# Substitutions in a minibinder against a PadR-like transcriptional regulator

The target is a PadR-like family transcriptional regulator from *Kineococcus radiotolerans*.

Target sequence: MDGVRSGEWQRGVLATCALAVLADGETHGYAIAQRLQAAGIGAVRGGALYPVLNKLEQDGLLTSTWQEGTAGPGRKVFRLTASGRERTQQVRDGWPAFAAAVAGVLGVRLETPVTVDEGER

Starting binder sequence: SEEEVESKLQEAKEWLEDIAKFMKSSGKYSKKEIVRILYSNAYNIAEFDKLDVEDVFQLVEKIIEAVL

The predicted pose of the binder on its target:
Amino acid sequence: MDGVRSGEWQRGVLATCALAVLADGETHGYAIAQRLQAAGIGAVRGGALYPVLNKLEQDGLLTSTWQEGTAGPGRKVFRLTASGRERTQQVRDGWPAFAAAVAGVLGVRLETPVTVDEGER
Amino acid sequence: SEEEVESKLQEAKEWLEDIAKFMKSSGKYSKKEIVRILYSNAYNIAEFDKLDVEDVFQLVEKIIEAVL
Repeated sequence: MDGVRSGEWQRGVLATCALAVLADGETHGYAIAQRLQAAGIGAVRGGALYPVLNKLEQDGLLTSTWQEGTAGPGRKVFRLTASGRERTQQVRDGWPAFAAAVAGVLGVRLETPVTVDEGER
Repeated sequence: SEEEVESKLQEAKEWLEDIAKFMKSSGKYSKKEIVRILYSNAYNIAEFDKLDVEDVFQLVEKIIEAVL
């Protein structure tokens, strides 16, 4: 649990990661945060994620709706717009080169993980 | 387990407090809007983490008093 990684690095990639989670399916903010934490991005606070989701919605990359709850309050669910899906693909296409550039500046090597279990999601 | 439940309730509390503070400090949301978002988040957390929804709603009530 690297305090530098969980704060500074996370802020730099949170929007990108949120888009990628939503590309796999619509969901709510808490589920996004939990999925990012499980992937090793670090603990994601609501105060960090919600401003990012709001900005992405303001920019037209995602939208939200209220889904009716059967026994309680409705759920606010986020989903990508067509522009959000396009942006996500652009990020996916460009990320390997960007990651390699960052690794080069840091003087480190990126190692491709074995593709068996982790490649399946 | 009881330890896992307590840990998840603490995470829920922190999550809900963060959102409440963010929304209040932004100046863009009425109290009613913030309360609606808090209960929506509490409901989602309870479903996701398999918590007793009343326990998470109690966190919302305390946060409303403390933050809003």

All structures and binding outcomes described here are computational predictions, not measurements.

## 1. Ser40Tyr/Tyr43Ile/Asn44His

In binder helix 2, Ser40 rests against target Trp66 and hydrogen bonds to the backbone of Gly74 and Lys76. Tyr43 contacts target Pro73 and Arg75, and Asn44 meets target His28 and Arg75. The variant greatly underperforms the starting design, its parent, in silico. No reliable bound arrangement emerges. Tyrosine may be too large for the serine's site, but the substitutions cannot be judged separately.

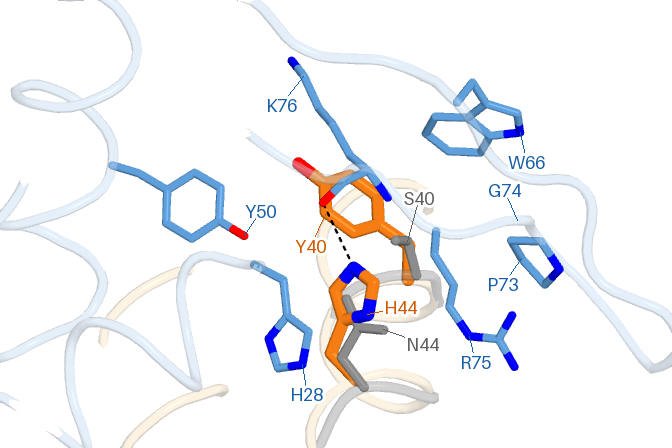
Ser40Tyr and Asn44His near target His28, Trp66, Gly74, Arg75 and Lys76, with old side chains in gray, new ones in orange and target residues in blue. Here and below, any dashes link polar atoms that lie close in one sampled model; a bond that most other predictions lack is treated as absent in the text.

## 2. Phe22Leu

Phe22, in binder helix 1, lies against target Tyr50 and Pro51. With leucine, predicted affinity is lower. Leu22 touches target Gly47 and Pro51 but not Tyr50, which also loses its contact with binder Trp15. Looser packing around that target ring may account for the decline.

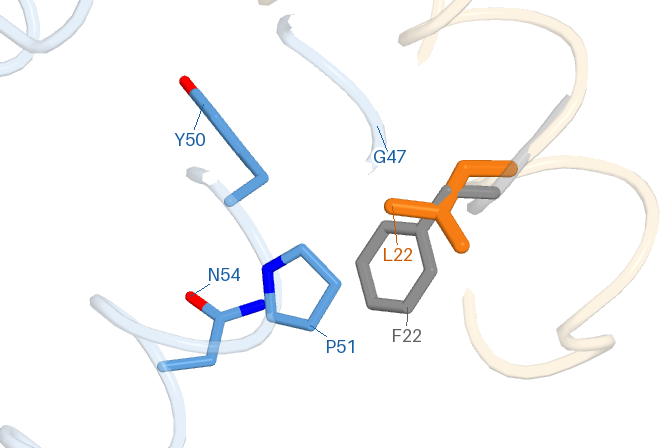
Phe22Leu with target Gly47, Tyr50, Pro51 and Asn54.

## 3. Arg36Asn/Ile37Gln/Glu47Arg

Binder Arg36 and Ile37 in helix 2 both lean on target Trp66, while Glu47 forms a salt bridge with target Arg75. Predicted binding is much weaker for this combination. Asn36 and Gln37 only graze the tryptophan, and Arg47 finds no lasting partner. Lost nonpolar packing and a positive charge placed near target Arg75 could both contribute.

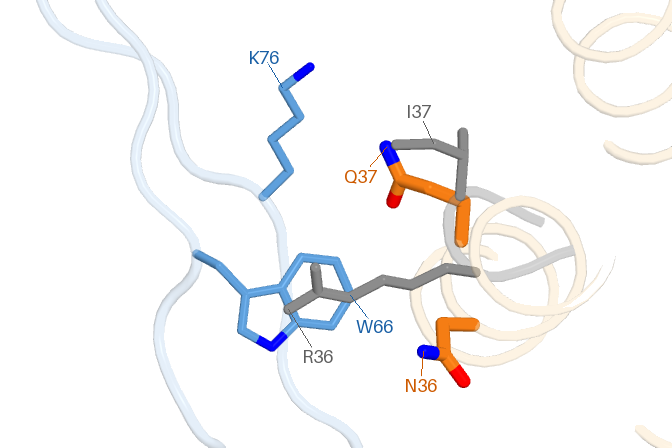
Ile37Gln and Arg36Asn with target Trp66 and Lys76.

## 4. Asp18Tyr

Asp18 of binder helix 1 forms a salt bridge with target Arg45 and sits against Gly46 and Gly47. Tyrosine is predicted to diminish binding sharply. The variant cannot be placed on the target with confidence. A bulky, neutral ring cannot replace the charge pair and probably fits poorly against the exposed glycine backbone.

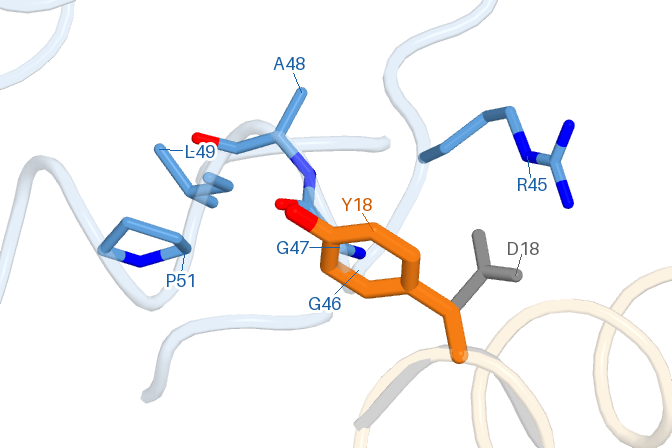
Asp18Tyr, laid onto the parent's pose, with target Arg45, Gly46 and Gly47.

## 5. Asp49His

Asp49, in binder helix 2, both touches and hydrogen bonds to target Tyr30. The histidine variant outperforms the parent in silico and takes its place. His49 keeps both interactions, and binder Asn44 gains a hydrogen bond to target His28, although some other contacts lapse. An imidazole may suit the aromatic partner better than a carboxylate does, but the contacts do not settle the cause.

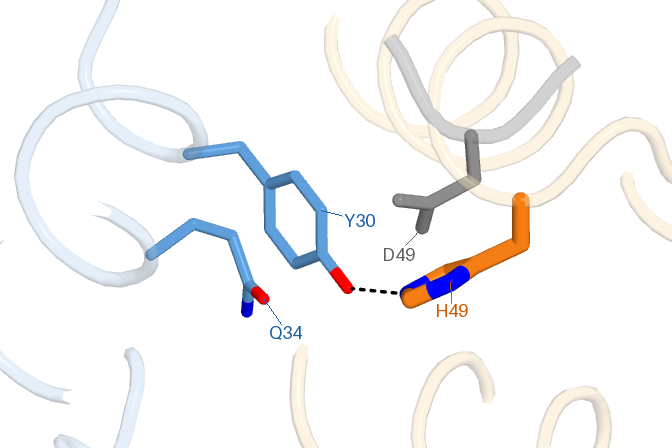
Asp49His with target Tyr30 and Gln34.

## 6. Glu14Lys/Asn41Trp/Phe48Tyr

Glu14 in binder helix 1 only brushes target Arg45. In helix 2, Asn41 hydrogen bonds to target Tyr50, and Phe48 lies against target Tyr30 and Gln34. Predicted affinity is far lower. Lys14 and Tyr48 contact the target much as their predecessors do, whereas Trp41 trades the hydrogen bond for packing against target Gly29, Tyr30 and Tyr50. Binder Trp15 and Ile19 lose contact with target Gly29 and Tyr50, respectively. This suggests crowding, though no substitution is isolated.

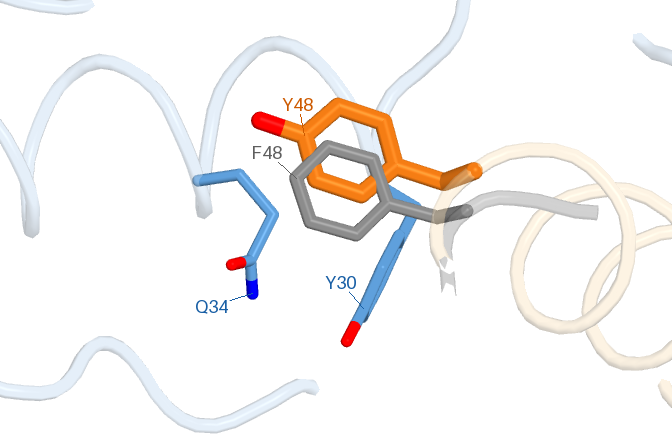
Phe48Tyr with target Tyr30 and Gln34.

## 7. Asn41Tyr

Here binder Asn41, the hydrogen-bonding partner of target Tyr50, changes alone. The variant underperforms in silico. Like Trp41, Tyr41 presses against target Gly29, Tyr30 and Tyr50 without the hydrogen bond, and binder Trp15 and Ile19 lose the same contacts as in variant 6. A large ring here appears to compete with helix 1 for the same surface.

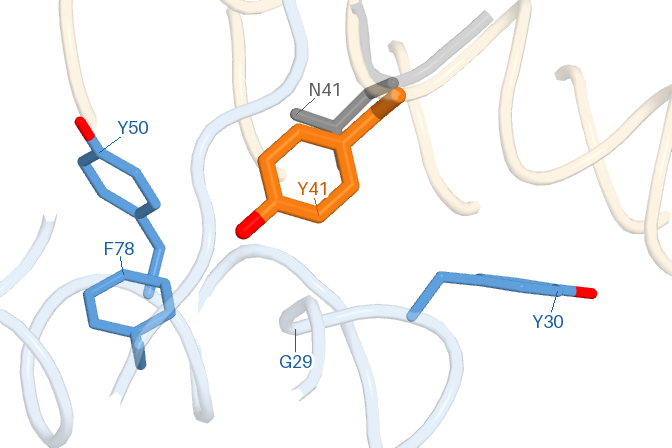
Asn41Tyr with target Gly29, Tyr30, Tyr50 and Phe78.

## 8. Lys28Tyr/Ile45Glu/Phe57Tyr

Binder Lys28, in a loop, just reaches target Gln58. Ile45 in helix 2 rests on target Tyr30, and Phe57 in helix 3 on target Pro73. Together, the substitutions are predicted to diminish binding greatly. Both new tyrosines make only marginal contact. Glu45 hydrogen bonds to target Tyr30, but binder His49 no longer packs against that ring. Placing a charge in a nonpolar contact is a plausible cost, although it is not tested alone.

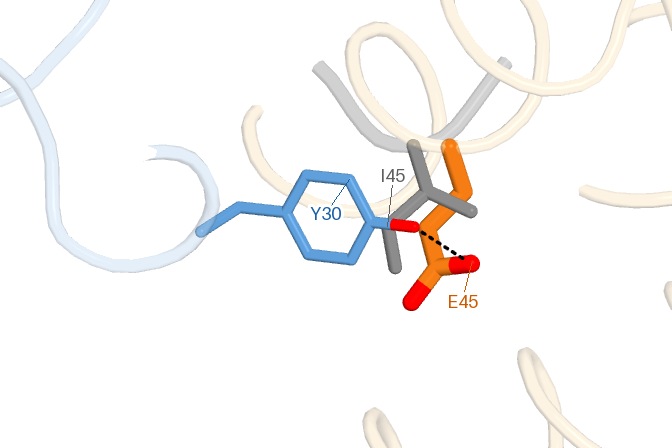
Ile45Glu with target Tyr30.

## 9. Phe22Val

Valine replaces the binder ring that covers target Tyr50 and Pro51. Predicted binding is essentially unchanged, and the parent is retained. Like leucine, Val22 touches target Gly47 and Pro51. This time, however, binder Trp15 stays on target Tyr50 and binder Ile37 also reaches it. That may explain why valine is tolerated, and it suggests that a ring at position 22 is dispensable.

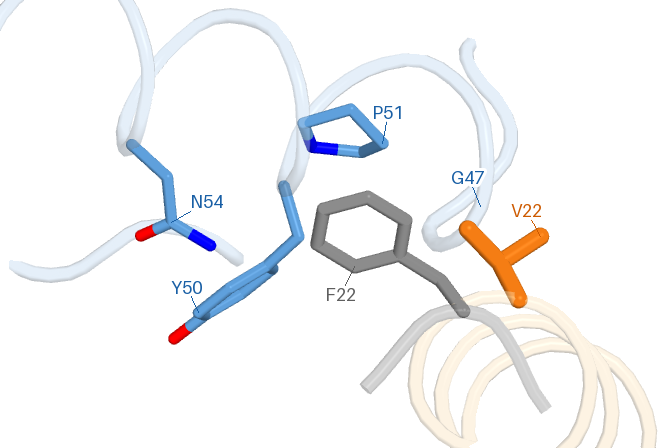
Phe22Val with target Gly47, Tyr50, Pro51 and Asn54.

## 10. Glu47Gly

Binder Glu47 pairs with target Arg75 from helix 2. Predicted binding is weaker with glycine. The position no longer holds any stable contact with the target, and binder Asn44 loses its hydrogen bond to target His28. The missing salt bridge is the likely cause, perhaps compounded by glycine's low helix propensity.

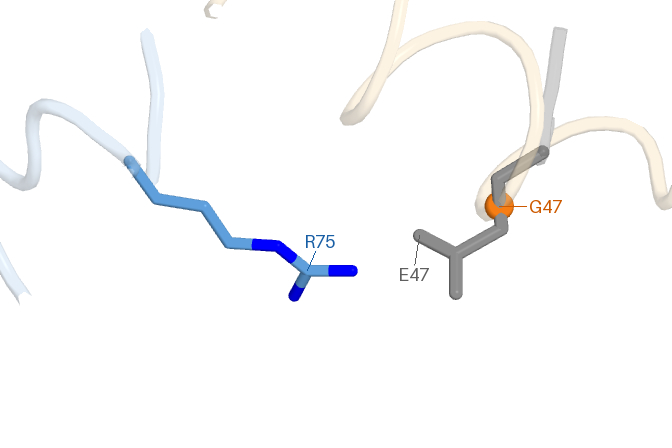
Glu47Gly with target Arg75.

## 11. Asp18Tyr with His49 present

In the current parent, binder Asp18 retains its salt bridge with target Arg45 and also hydrogen bonds to the backbone of target Gly47. Tyrosine gives a far lower predicted affinity. As in variant 4, no dependable bound arrangement is found, which reinforces the inference that this site needs an acid and has little room for a ring.

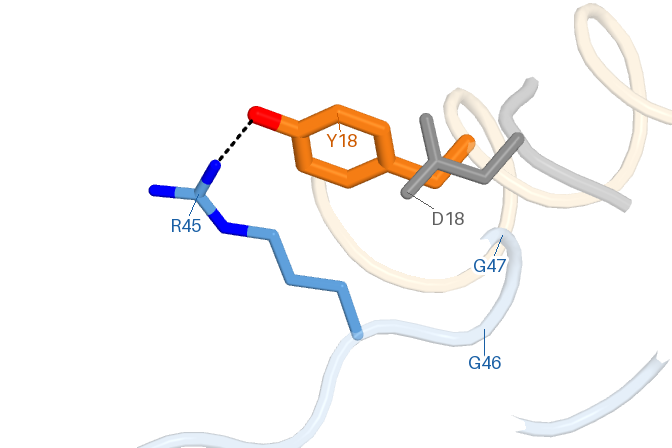
Asp18Tyr with target Arg45, Gly46 and Gly47.

## 12. Ser40Asp

Binder Ser40 sits against target Trp66 and hydrogen bonds to the backbone of target Gly74. The aspartate variant underperforms in silico by a wide margin. Asp40 touches target Trp66 and Arg75 and bonds to the backbone of Lys76 instead of Gly74. It forms no salt bridge despite these basic neighbors, so the cost of partly burying its charge probably goes unpaid.

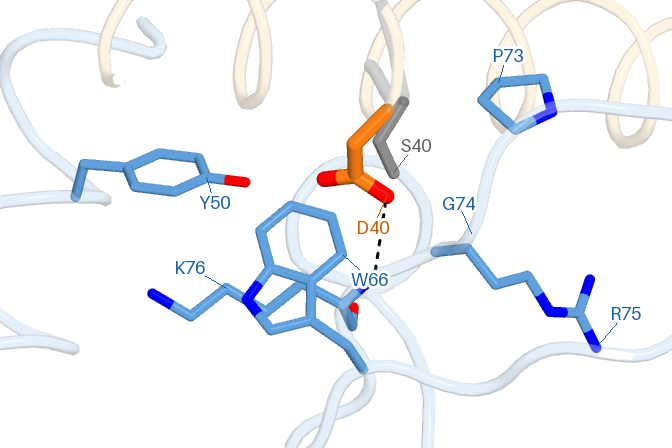
Ser40Asp with target Trp66, Gly74, Arg75 and Lys76.

## 13. Arg36Glu

In this parent, binder Arg36 lies along target Trp66 and forms a salt bridge with target Glu68. Reversing its charge is predicted to diminish binding. Glu36 scarcely reaches the tryptophan, like Asn36 in variant 3, and the salt bridge is gone. Arginine seems to supply both the length to cover the indole and a charge complementary to the target's glutamate.

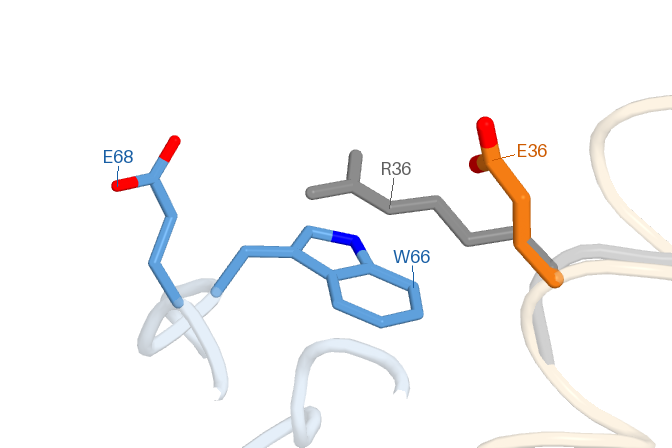
Arg36Glu with target Trp66 and Glu68.

## 14. Phe22Tyr

This substitution adds a hydroxyl to binder Phe22, which contacts target Tyr50 and Pro51. Predicted affinity is higher, and the variant becomes the parent. Tyr22 preserves both contacts and adds a hydrogen bond to target Asn54. Gaining a polar partner without giving up the packing is a plausible source of the benefit.

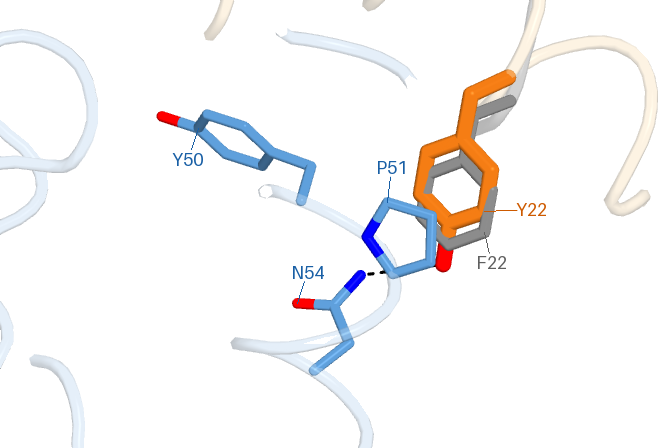
Phe22Tyr with target Tyr50, Pro51 and Asn54.

## 15. Asp18Glu/Tyr29Trp/Phe48Ile

Binder Asp18 pairs with target Arg45 beside Gly46 and Gly47, loop residue Tyr29 hydrogen bonds to target Asn54, and Phe48 contacts target Tyr30 and Gln34. The combination is predicted to boost binding, and all three substitutions are carried forward. Glu18 keeps the salt bridge and hydrogen bonds to the backbone of both target glycines. Trp29 rests against target Asn54 without a hydrogen bond, and Ile48 meets target Tyr30 and Ala31. The longer acid may reach the backbone more easily, but the gain cannot be assigned to any one change.

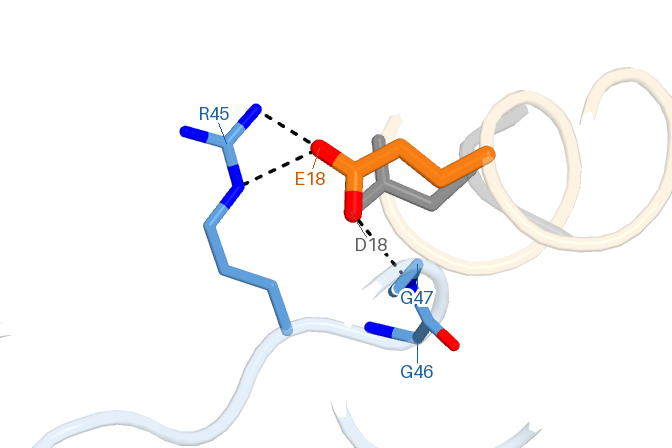
Asp18Glu with target Arg45, Gly46 and Gly47.

## 16. Phe57Tyr

Phe57 extends from binder helix 3 to target Pro73. The tyrosine variant performs on a par with the parent in silico and is not adopted. Tyr57 only skims the proline, so this contact probably contributes little. By inference, the large predicted loss in variant 8 owes more to its other substitutions.

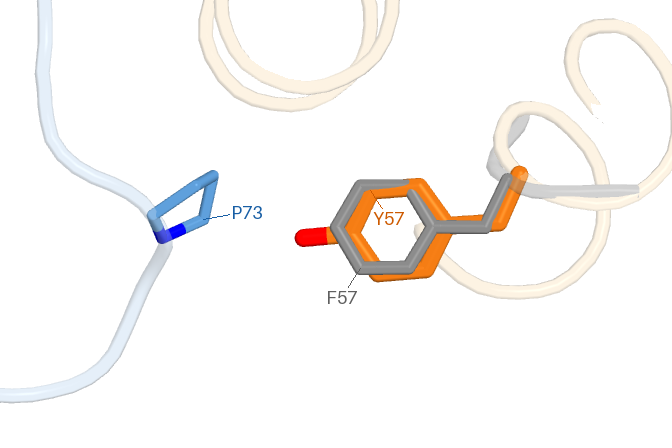
Phe57Tyr with target Pro73.

## 17. Tyr22Phe

This reversion removes the hydroxyl through which binder Tyr22, lying against target Tyr50 and Pro51, bonds to target Asn54. Predicted affinity stays about the same, and the parent keeps Tyr22. Phe22 still contacts all three target residues. The hydrogen bond thus seems to matter less than variant 14 suggests, perhaps because binder Trp29 and Glu18 have since altered its surroundings.

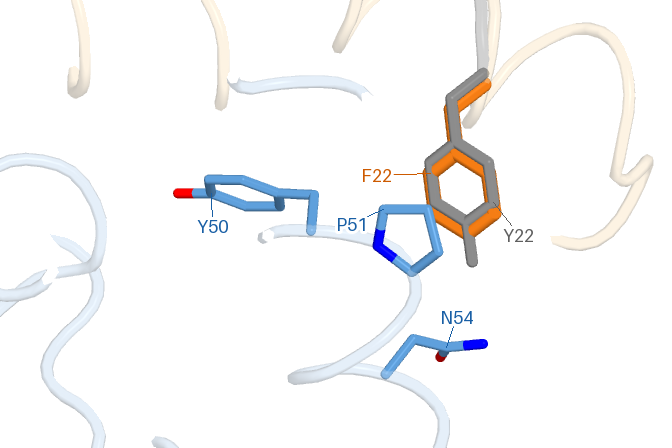
Tyr22Phe with target Tyr50, Pro51 and Asn54.

## 18. His49Tyr

Binder His49 lies against target Tyr30 and hydrogen bonds to it. Tyrosine yields weaker predicted binding. Tyr49 keeps both interactions and even adds a hydrogen bond to target Gln34, so the contacts do not explain the decline.

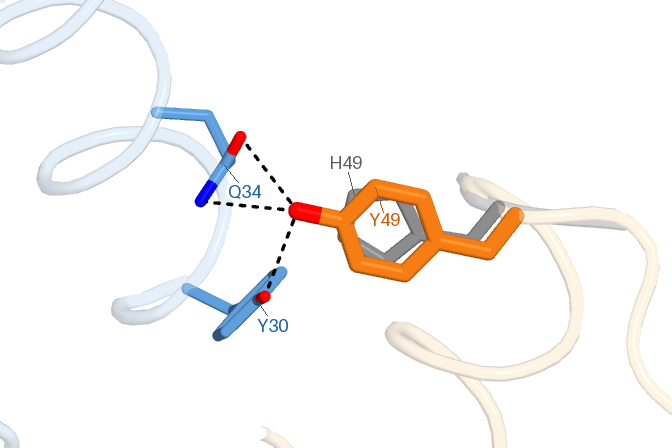
His49Tyr with target Tyr30 and Gln34.

## Final design

Variant 15 is the best design overall, carrying Asp18Glu/Phe22Tyr/Tyr29Trp/Phe48Ile/Asp49His. It far outperforms the starting design in silico, and its interface is predicted with confidence.

Final binder sequence: SEEEVESKLQEAKEWLEEIAKYMKSSGKWSKKEIVRILYSNAYNIAEIHKLDVEDVFQLVEKIIEAVL

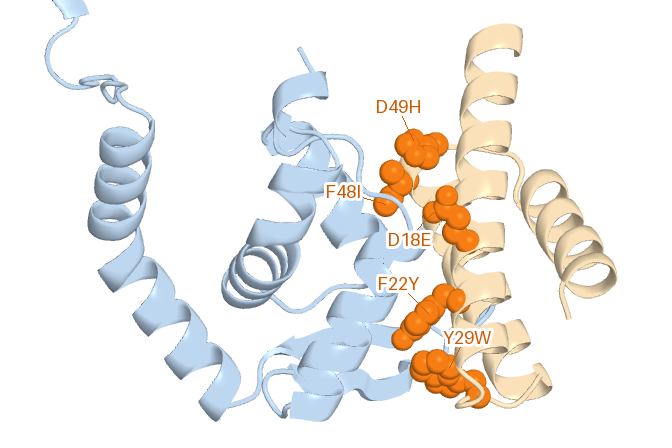
The final complex, with the target in pale blue, the binder in pale orange and side chains that differ from the start as orange spheres.

## What the predictions favor

Binder helices 1 and 2 carry most of the interface. In helix 1, the predictions favor an acid at position 18, facing target Arg45 and the Gly46 and Gly47 backbone. Trp15, which is never varied, and Ile19 pack around target Tyr50. Position 22 does well with tyrosine or phenylalanine and tolerates valine, but not leucine.

In helix 2, the predictions favor complementary charges: Arg36 beside target Trp66 and Glu68, and Glu47 opposite target Arg75. Small, neutral, polar side chains suit position 40, against the target backbone at Gly74 and Lys76, and position 41, against target Tyr50. Beside target Tyr30, histidine is preferred to aspartate or tyrosine at position 49. The best design also has isoleucines at 37, 45 and 48 and a tryptophan at 29, although none of these is tested alone.

The changes to avoid are large rings at binder positions 18 and 41, an acid or probably a bulky residue at 40, and loss of the charge pairs at 36 and 47. New contacts alone are a poor guide, since several variants gain them while predicted binding weakens.